# Side-chain swaps in a minibinder against calmodulin

The target is striated muscle calmodulin from Amniota.

Target sequence: MAERLSEEKIAEFKEAFSLFDRDGDGCITTKELGTVMRSLGQNPTEAELQDMVGELDADGSGTVDFPEFLSLMARKMRDTDSEEEIREAFRVFDKDGNGYISAAELRHVMTNLGEKLTDEEVDEMIKEADCNNDGQVNYEEFVRMMTEK

Starting binder sequence: SLTPEQRGLISQFMIMFMVLLAAGGLSRETLEWIIEFMVEKLREAGVEERYVRAFKRRQERLLRRNQ

Predicted complex (target, then binder):
Amino acid sequence: MAERLSEEKIAEFKEAFSLFDRDGDGCITTKELGTVMRSLGQNPTEAELQDMVGELDADGSGTVDFPEFLSLMARKMRDTDSEEEIREAFRVFDKDGNGYISAAELRHVMTNLGEKLTDEEVDEMIKEADCNNDGQVNYEEFVRMMTEK
Amino acid sequence: SLTPEQRGLISQFMIMFMVLLAAGGLSRETLEWIIEFMVEKLREAGVEERYVRAFKRRQERLLRRNQ
């Protein structure tokens, strides 16, 4: 679901890709994938590169065309932008600024979304999510999951 | 059935998604991506597919009602 790349970003990716598409056939080698990404300011690990190559080069051709590269970059870009947006959304409800949201705030949120949960169901959900039993739920751990690979 | 660790993860994810919806400001595309992320993490944790599908359908329903 990488439909939200701007025309400006697509052009930037095409330009970087074209520098390594030396015979003009619309493809680069999988060996060049990391170099293209680094020219665009990305810093993939070797494990990430191996995963990306495995996804893109399932038939073993050793090449990646621009549509495949564009799709990969759109996913990568979305992950980075989404983390910052998501952290900011959680901060709306983190009154102490400590990476946690209190059970009282969570109950208010859950009630206001119009979900038909009984008080007992809300309490049970919060208890299940409060793994250290301190009356709070840790959203920073959730954000970290989204950024760790 | 679900282990205690799996129940905790599901509850955490349900709560987190509700908070993100209530905060506002996230695009529908970002919220949909978050649902897929959570689904994949439930699968990695060994949650049975029937519970994963039920979880996914519930979050999608919440998204429709609040977007």

All structures and outcomes here are computed predictions, and none has been tested by experiment.

## M16G/L20M

In the binder's first helix, Met16 rests against the target's Phe90, Val137, Tyr139 and Phe142, while binder Leu20 meets target Ile86 and Phe90. Swapping both is predicted to be severely damaging.

Gly16 only grazes the two phenylalanines, and Met20 trades Phe90 for Phe142. Glycine probably leaves a hydrophobic hollow empty and loosens the helix, though the two swaps cannot be judged separately. The starting sequence remains the best design so far.

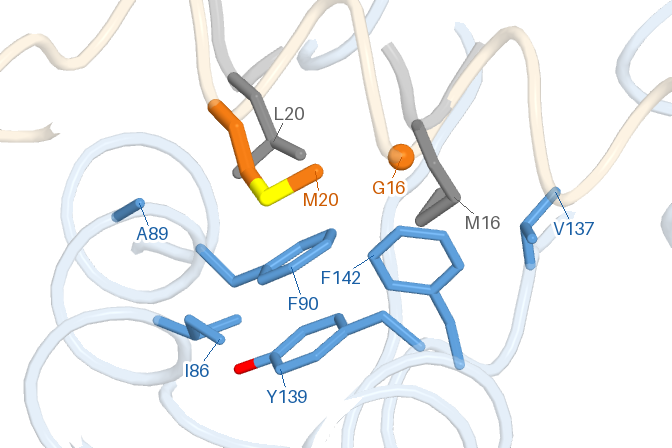
M16G/L20M near target Ile86, Phe90, Tyr139 and Phe142, with old side chains gray, new ones orange and target residues blue. Here and below, any dashes link polar atoms that lie close in one sampled model; the text follows the consensus of the predictions, so the two can differ.

## A22V

Binder Ala22, near the end of the first helix, touches the target's Phe93. Valine is predicted to be tolerated, with no real gain.

It keeps Phe93 and also reaches target Val109, Asn112 and Leu113. There seems to be room for a larger group, but extra contact alone does not improve the design, and alanine stays.

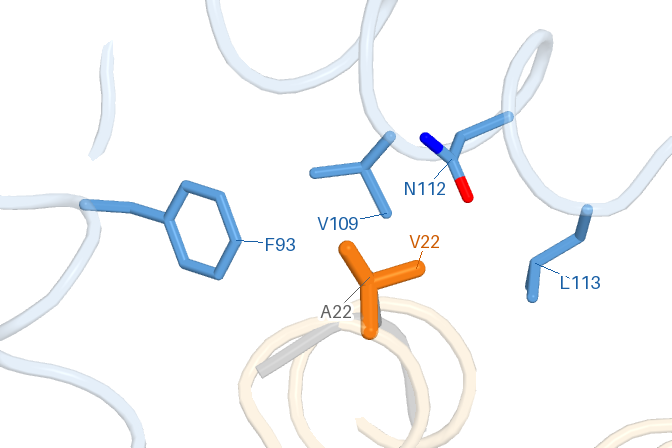
A22V with target Phe93, Val109, Asn112 and Leu113.

## L20Y

This design changes only binder Leu20, the neighbor of target Ile86 and Phe90. The swap is computed to be highly unfavorable.

Tyrosine keeps both partners and adds target Ala89 and Phe142, yet binder Ile15 loses target Met110, and binder Trp33 loses target Arg78 and Ser82. The rigid ring may be too bulky, disturbing the fit elsewhere.

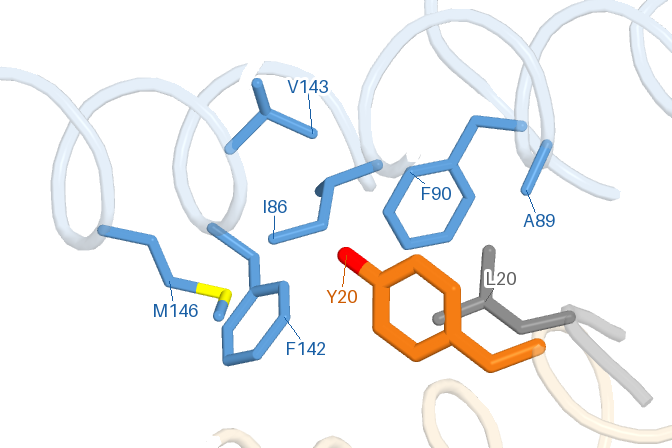
L20Y among target Ile86, Ala89, Phe90 and Phe142.

## F13V/I15W

On the binder's first helix, Phe13 lies against the target's Phe142 and Met145, and Ile15 nestles among the target's Leu106, Met110, Met125 and Ile126. The paired swaps are predicted to be very damaging.

Val13 merely brushes Phe142. Trp15 retains Leu106 but exchanges its other partners for target Ala129 and Val137. Lost coverage at one site, an oversized ring at the other, or both could be responsible.

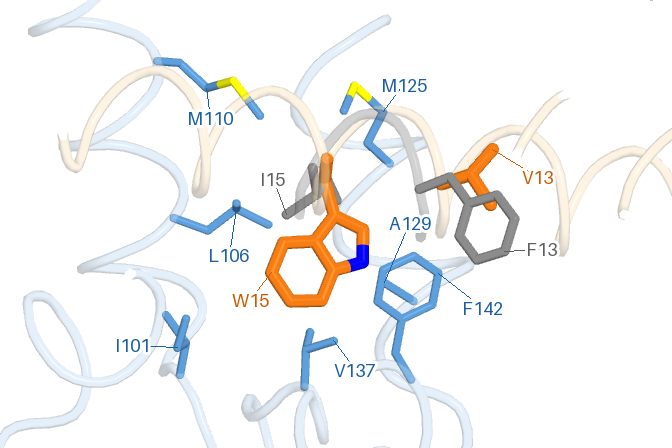
F13V/I15W with target Leu106, Met110, Met125, Ala129, Val137 and Phe142.

## G8R

Binder Gly8, early in the first helix, makes only glancing contact with target Glu128 and Ala129. Arginine is predicted to be tolerated, leaving the design about level.

It leans on target Cys131 and forms no salt bridge with Glu128. This position probably lies at the rim, where a long side chain costs and adds little. The swap is not kept.

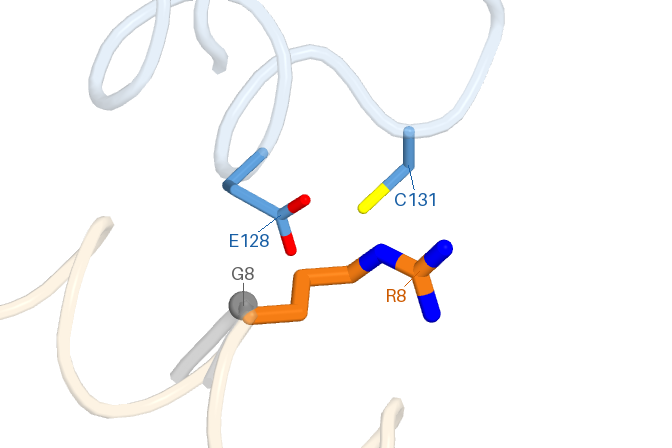
G8R beside target Glu128 and Cys131.

## R58I

From the binder's third helix, Arg58 forms a salt bridge with Glu115 in a target loop. Replacing it with isoleucine is computed to be strongly unfavorable.

Ile58 has no lasting contact with the target. A short, uncharged side chain cannot pair with glutamate, so the lost bridge is the likely cause.

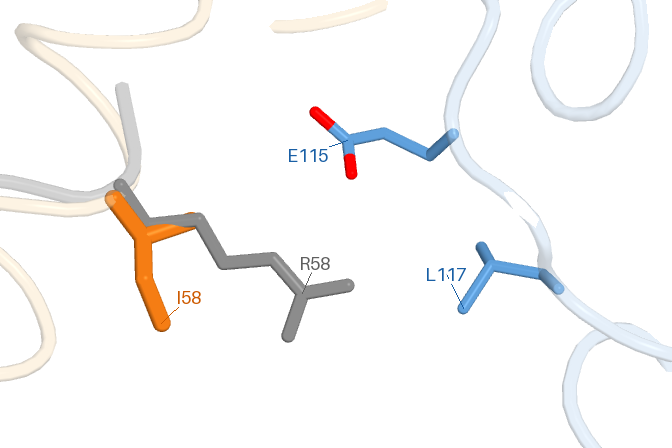
R58I near target Glu115 and Leu117.

## L20D

Aspartate takes the place of binder Leu20, which sits against target Ile86 and Phe90. The prediction is that this is severely damaging.

The binder can no longer be placed reliably on the target, so there are no new contacts to read. Burying a charge among hydrocarbon side chains strips away its water without supplying a partner, which plausibly explains the result.

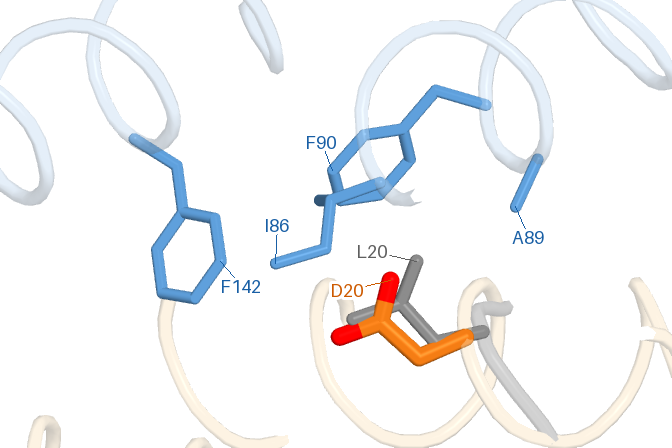
L20D laid onto the earlier design's pose, with target Ile86, Ala89, Phe90 and Phe142.

## G25K/T30L

Binder Gly25, in the loop after the first helix, has no persistent target partner, and binder Thr30, in the second helix, skims target Ser82 and Glu85. Together the swaps are predicted to be advantageous.

Lys25 lies across target Ala89 and Val92, presumably using its hydrocarbon stem, and Leu30 settles against Ser82. Both may extend the covered surface, but neither can be credited alone. This becomes the best design so far, and both swaps carry forward.

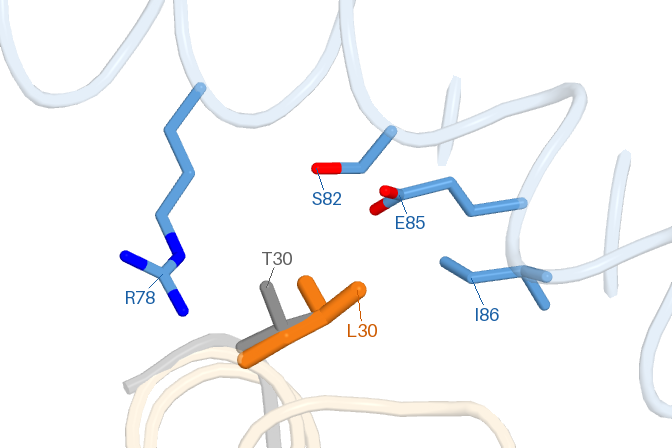
T30L with target Arg78, Ser82, Glu85 and Ile86.

## N66H

Near the end of the binder's third helix, Asn66 lightly touches target Leu113. Histidine is predicted to be tolerated, with essentially the same result.

It rests on Leu113 and hydrogen-bonds to that residue's backbone. An exposed hydrogen bond may simply replace one with water, yielding little. Asparagine is retained.

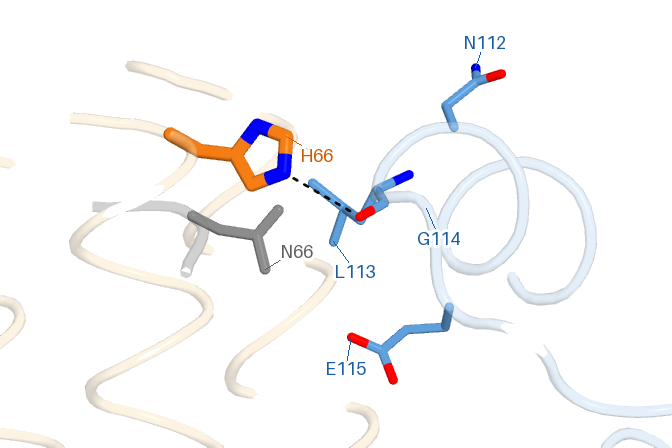
N66H beside target Asn112, Leu113, Gly114 and Glu115.

## L20I/K41M

Binder Leu20 contacts target Ile86 and Phe90, while Lys41, on the binder's second helix, lies along target Met145. This design is computed to be much less favorable than the best design so far.

The binder shifts on the target. Ile20 keeps Phe90 but trades Ile86 for Ala89, and Met41 hardly reaches Met145. Isoleucine branches closer to the backbone than leucine and may fit poorly, although K41M could contribute too.

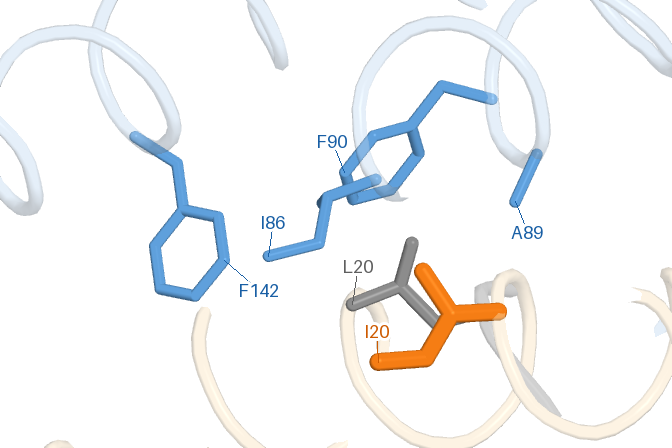
L20I with target Ile86, Ala89, Phe90 and Phe142.

## I15D/W33N

Binder Ile15 sits among target Leu106, Met110, Met125 and Ile126, and Trp33, in the binder's second helix, touches target Arg78 and Met146. Making both polar is predicted to be heavily damaging.

No dependable binding arrangement emerges. A charge in the hydrophobic pocket is a likely problem, but losing the broad tryptophan ring may also matter.

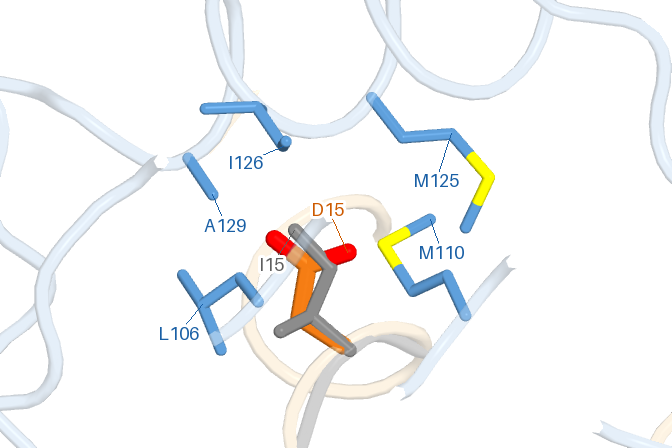
I15D laid onto the earlier design's pose, with target Leu106, Met110, Met125 and Ile126.

## I15V/L30N

Here binder Ile15 is shortened within that same pocket, and binder Leu30, which meets target Ser82, becomes asparagine. The combination is computed to be unfavorable.

Val15 keeps target Leu106 and Met125 and picks up Ala129, but lets go of Met110 and Ile126. Asn30 hydrogen-bonds to target Glu85. The new bond apparently fails to offset reduced hydrophobic packing at one or both sites.

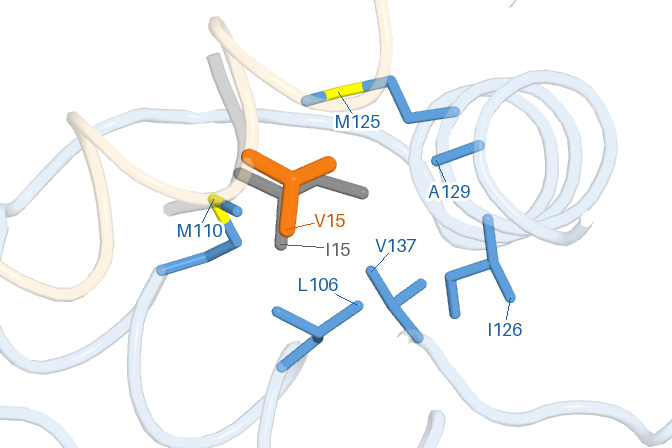
I15V with target Leu106, Met110, Met125, Ile126 and Ala129.

## M14Q

Met14, on the binder's first helix, leans against the target's Met125. Glutamine is predicted to be tolerated, making no appreciable difference.

It preserves the contact, suggesting a partly exposed site where a polar side chain of similar length serves equally well. Methionine stays in the best design so far.

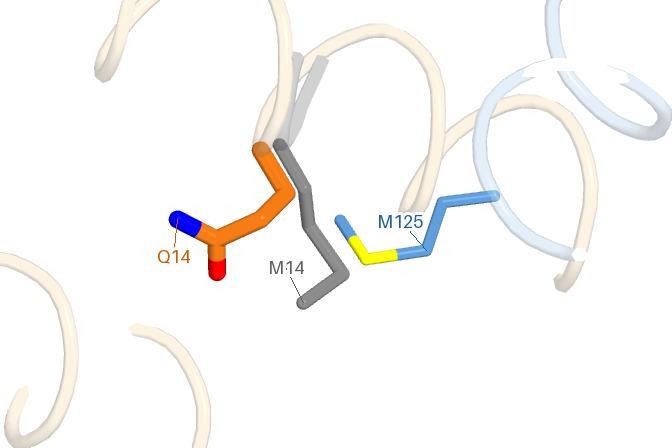
M14Q next to target Met125.

## I15F

This time binder Ile15 changes alone, amid target Leu106, Met110, Met125 and Ile126. Phenylalanine is predicted to be damaging.

The ring holds Leu106 and reaches target Val137 but loses the other partners, much as tryptophan does. Hydrophobicity is evidently not enough: the pocket seems to prefer isoleucine's size and shape.

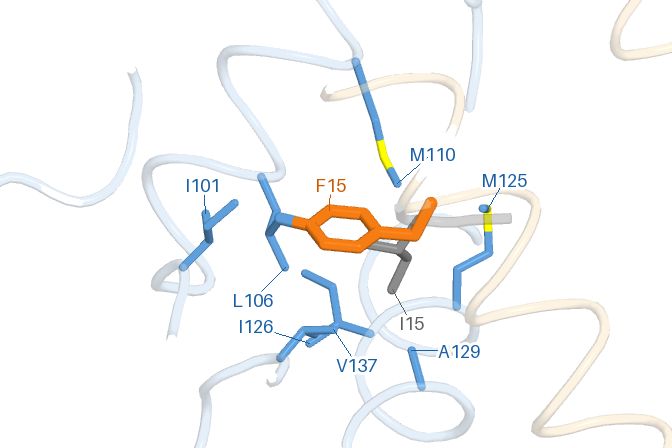
I15F among target Leu106, Met110, Met125, Ile126 and Val137.

## M16I

Binder Met16 extends to target Phe90, Val137, Tyr139 and Phe142. The swap to isoleucine is computed to be unfavorable.

Ile16 still meets both phenylalanines but falls short of Val137 and Tyr139. Glycine loses these partners too, so methionine's long, flexible chain is probably what fills this site.

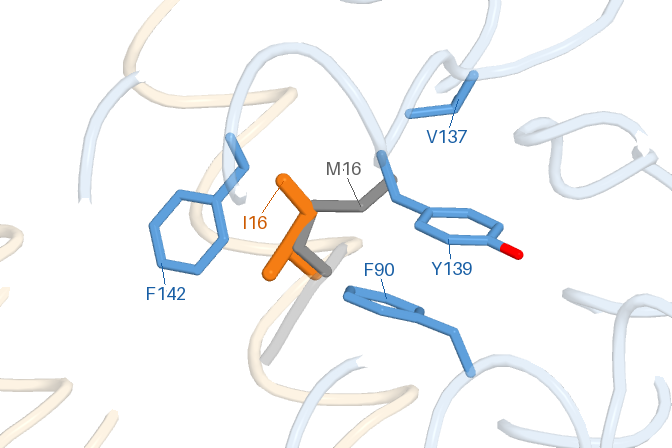
M16I with target Phe90, Val137, Tyr139 and Phe142.

## L30S

Binder Leu30, resting against target Ser82, is replaced by serine. The change is predicted to be damaging.

Ser30 only brushes target Thr80, and binder Trp33 loses target Met146. Leucine's bulk may help seat the second helix, consistent with the earlier designs carrying threonine or asparagine here.

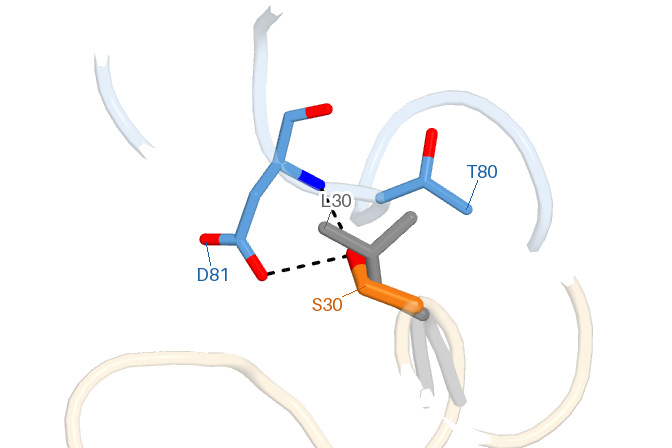
L30S near target Thr80 and Asp81, with the old binder laid onto the new pose.

## Q12Y

Gln12, on the binder's first helix, has only faint contact with target Ala129 and Asn138. Tyrosine is computed to be favorable.

Tyr12 lies against target Ala129, Val137 and Phe142, and hydrogen-bonds to the backbone of target Asn138 and Phe142. The ring likely fills underused hydrophobic space while its hydroxyl finds polar partners. Q12Y joins G25K/T30L in the best design so far.

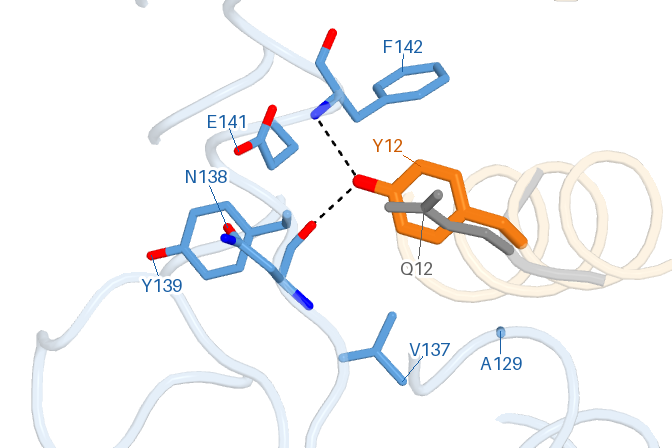
Q12Y with target Ala129, Val137, Asn138 and Phe142.

## F37E

Phe37, on the binder's second helix, covers target Met145 and Met146. Glutamate is predicted to be advantageous, and the swap is kept.

Glu37 touches only Met146 and makes no salt bridge with the target. Meanwhile, binder Phe13 and Met38 gain target Met146, and binder Leu20 gains target Phe142. Removing the ring may let these neighbors settle closer, though the contacts do not explain why a negative charge would suit.

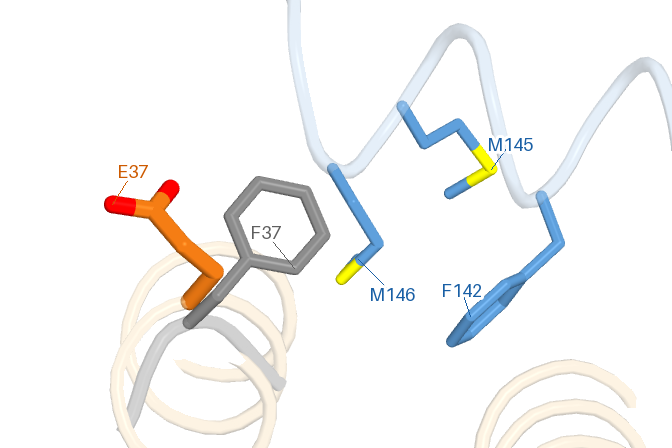
F37E with target Phe142, Met145 and Met146.

## The resulting binder

The best design overall carries Q12Y/G25K/T30L/F37E. It is computed to be far more favorable than the start, with a confidently modelled interface.

Its sequence is: SLTPEQRGLISYFMIMFMVLLAAGKLSRELLEWIIEEMVEKLREAGVEERYVRAFKRRQERLLRRNQ

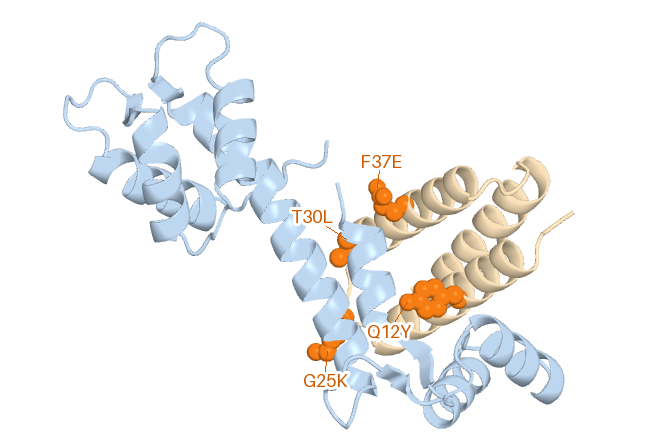
The whole complex, with the target pale blue, the binder pale orange and side chains that differ from the start as orange spheres.

## What this target wants from a binder

The predictions favor a helix that lays well-fitted hydrophobic side chains into calmodulin's methionine- and phenylalanine-rich surface. On the binder, that means isoleucine at 15 against target Leu106, Met110, Met125 and Ile126, methionine at 16 reaching target Tyr139, and leucine at 20 against target Ile86 and Phe90. Binder Phe13, Met18 and Val19 extend this face, though none is varied alone. Tyrosine is favored at binder position 12, where it combines packing with hydrogen bonds to the target backbone.

Around that core, the predictions favor binder Arg58 paired with target Glu115, leucine over serine at binder position 30, and glutamate over phenylalanine at 37. Binder Lys25 arrives with Leu30, so its own value is uncertain. Binder positions 8, 14, 22 and 66 accept the alternatives tried without a predicted gain.

The changes to avoid, by these predictions, are charges or aromatic rings at binder positions 15 and 20, shorter side chains at 16, and loss of the salt bridge from 58. Added contacts are no guarantee of improvement, especially when they come at the expense of the existing hydrophobic fit.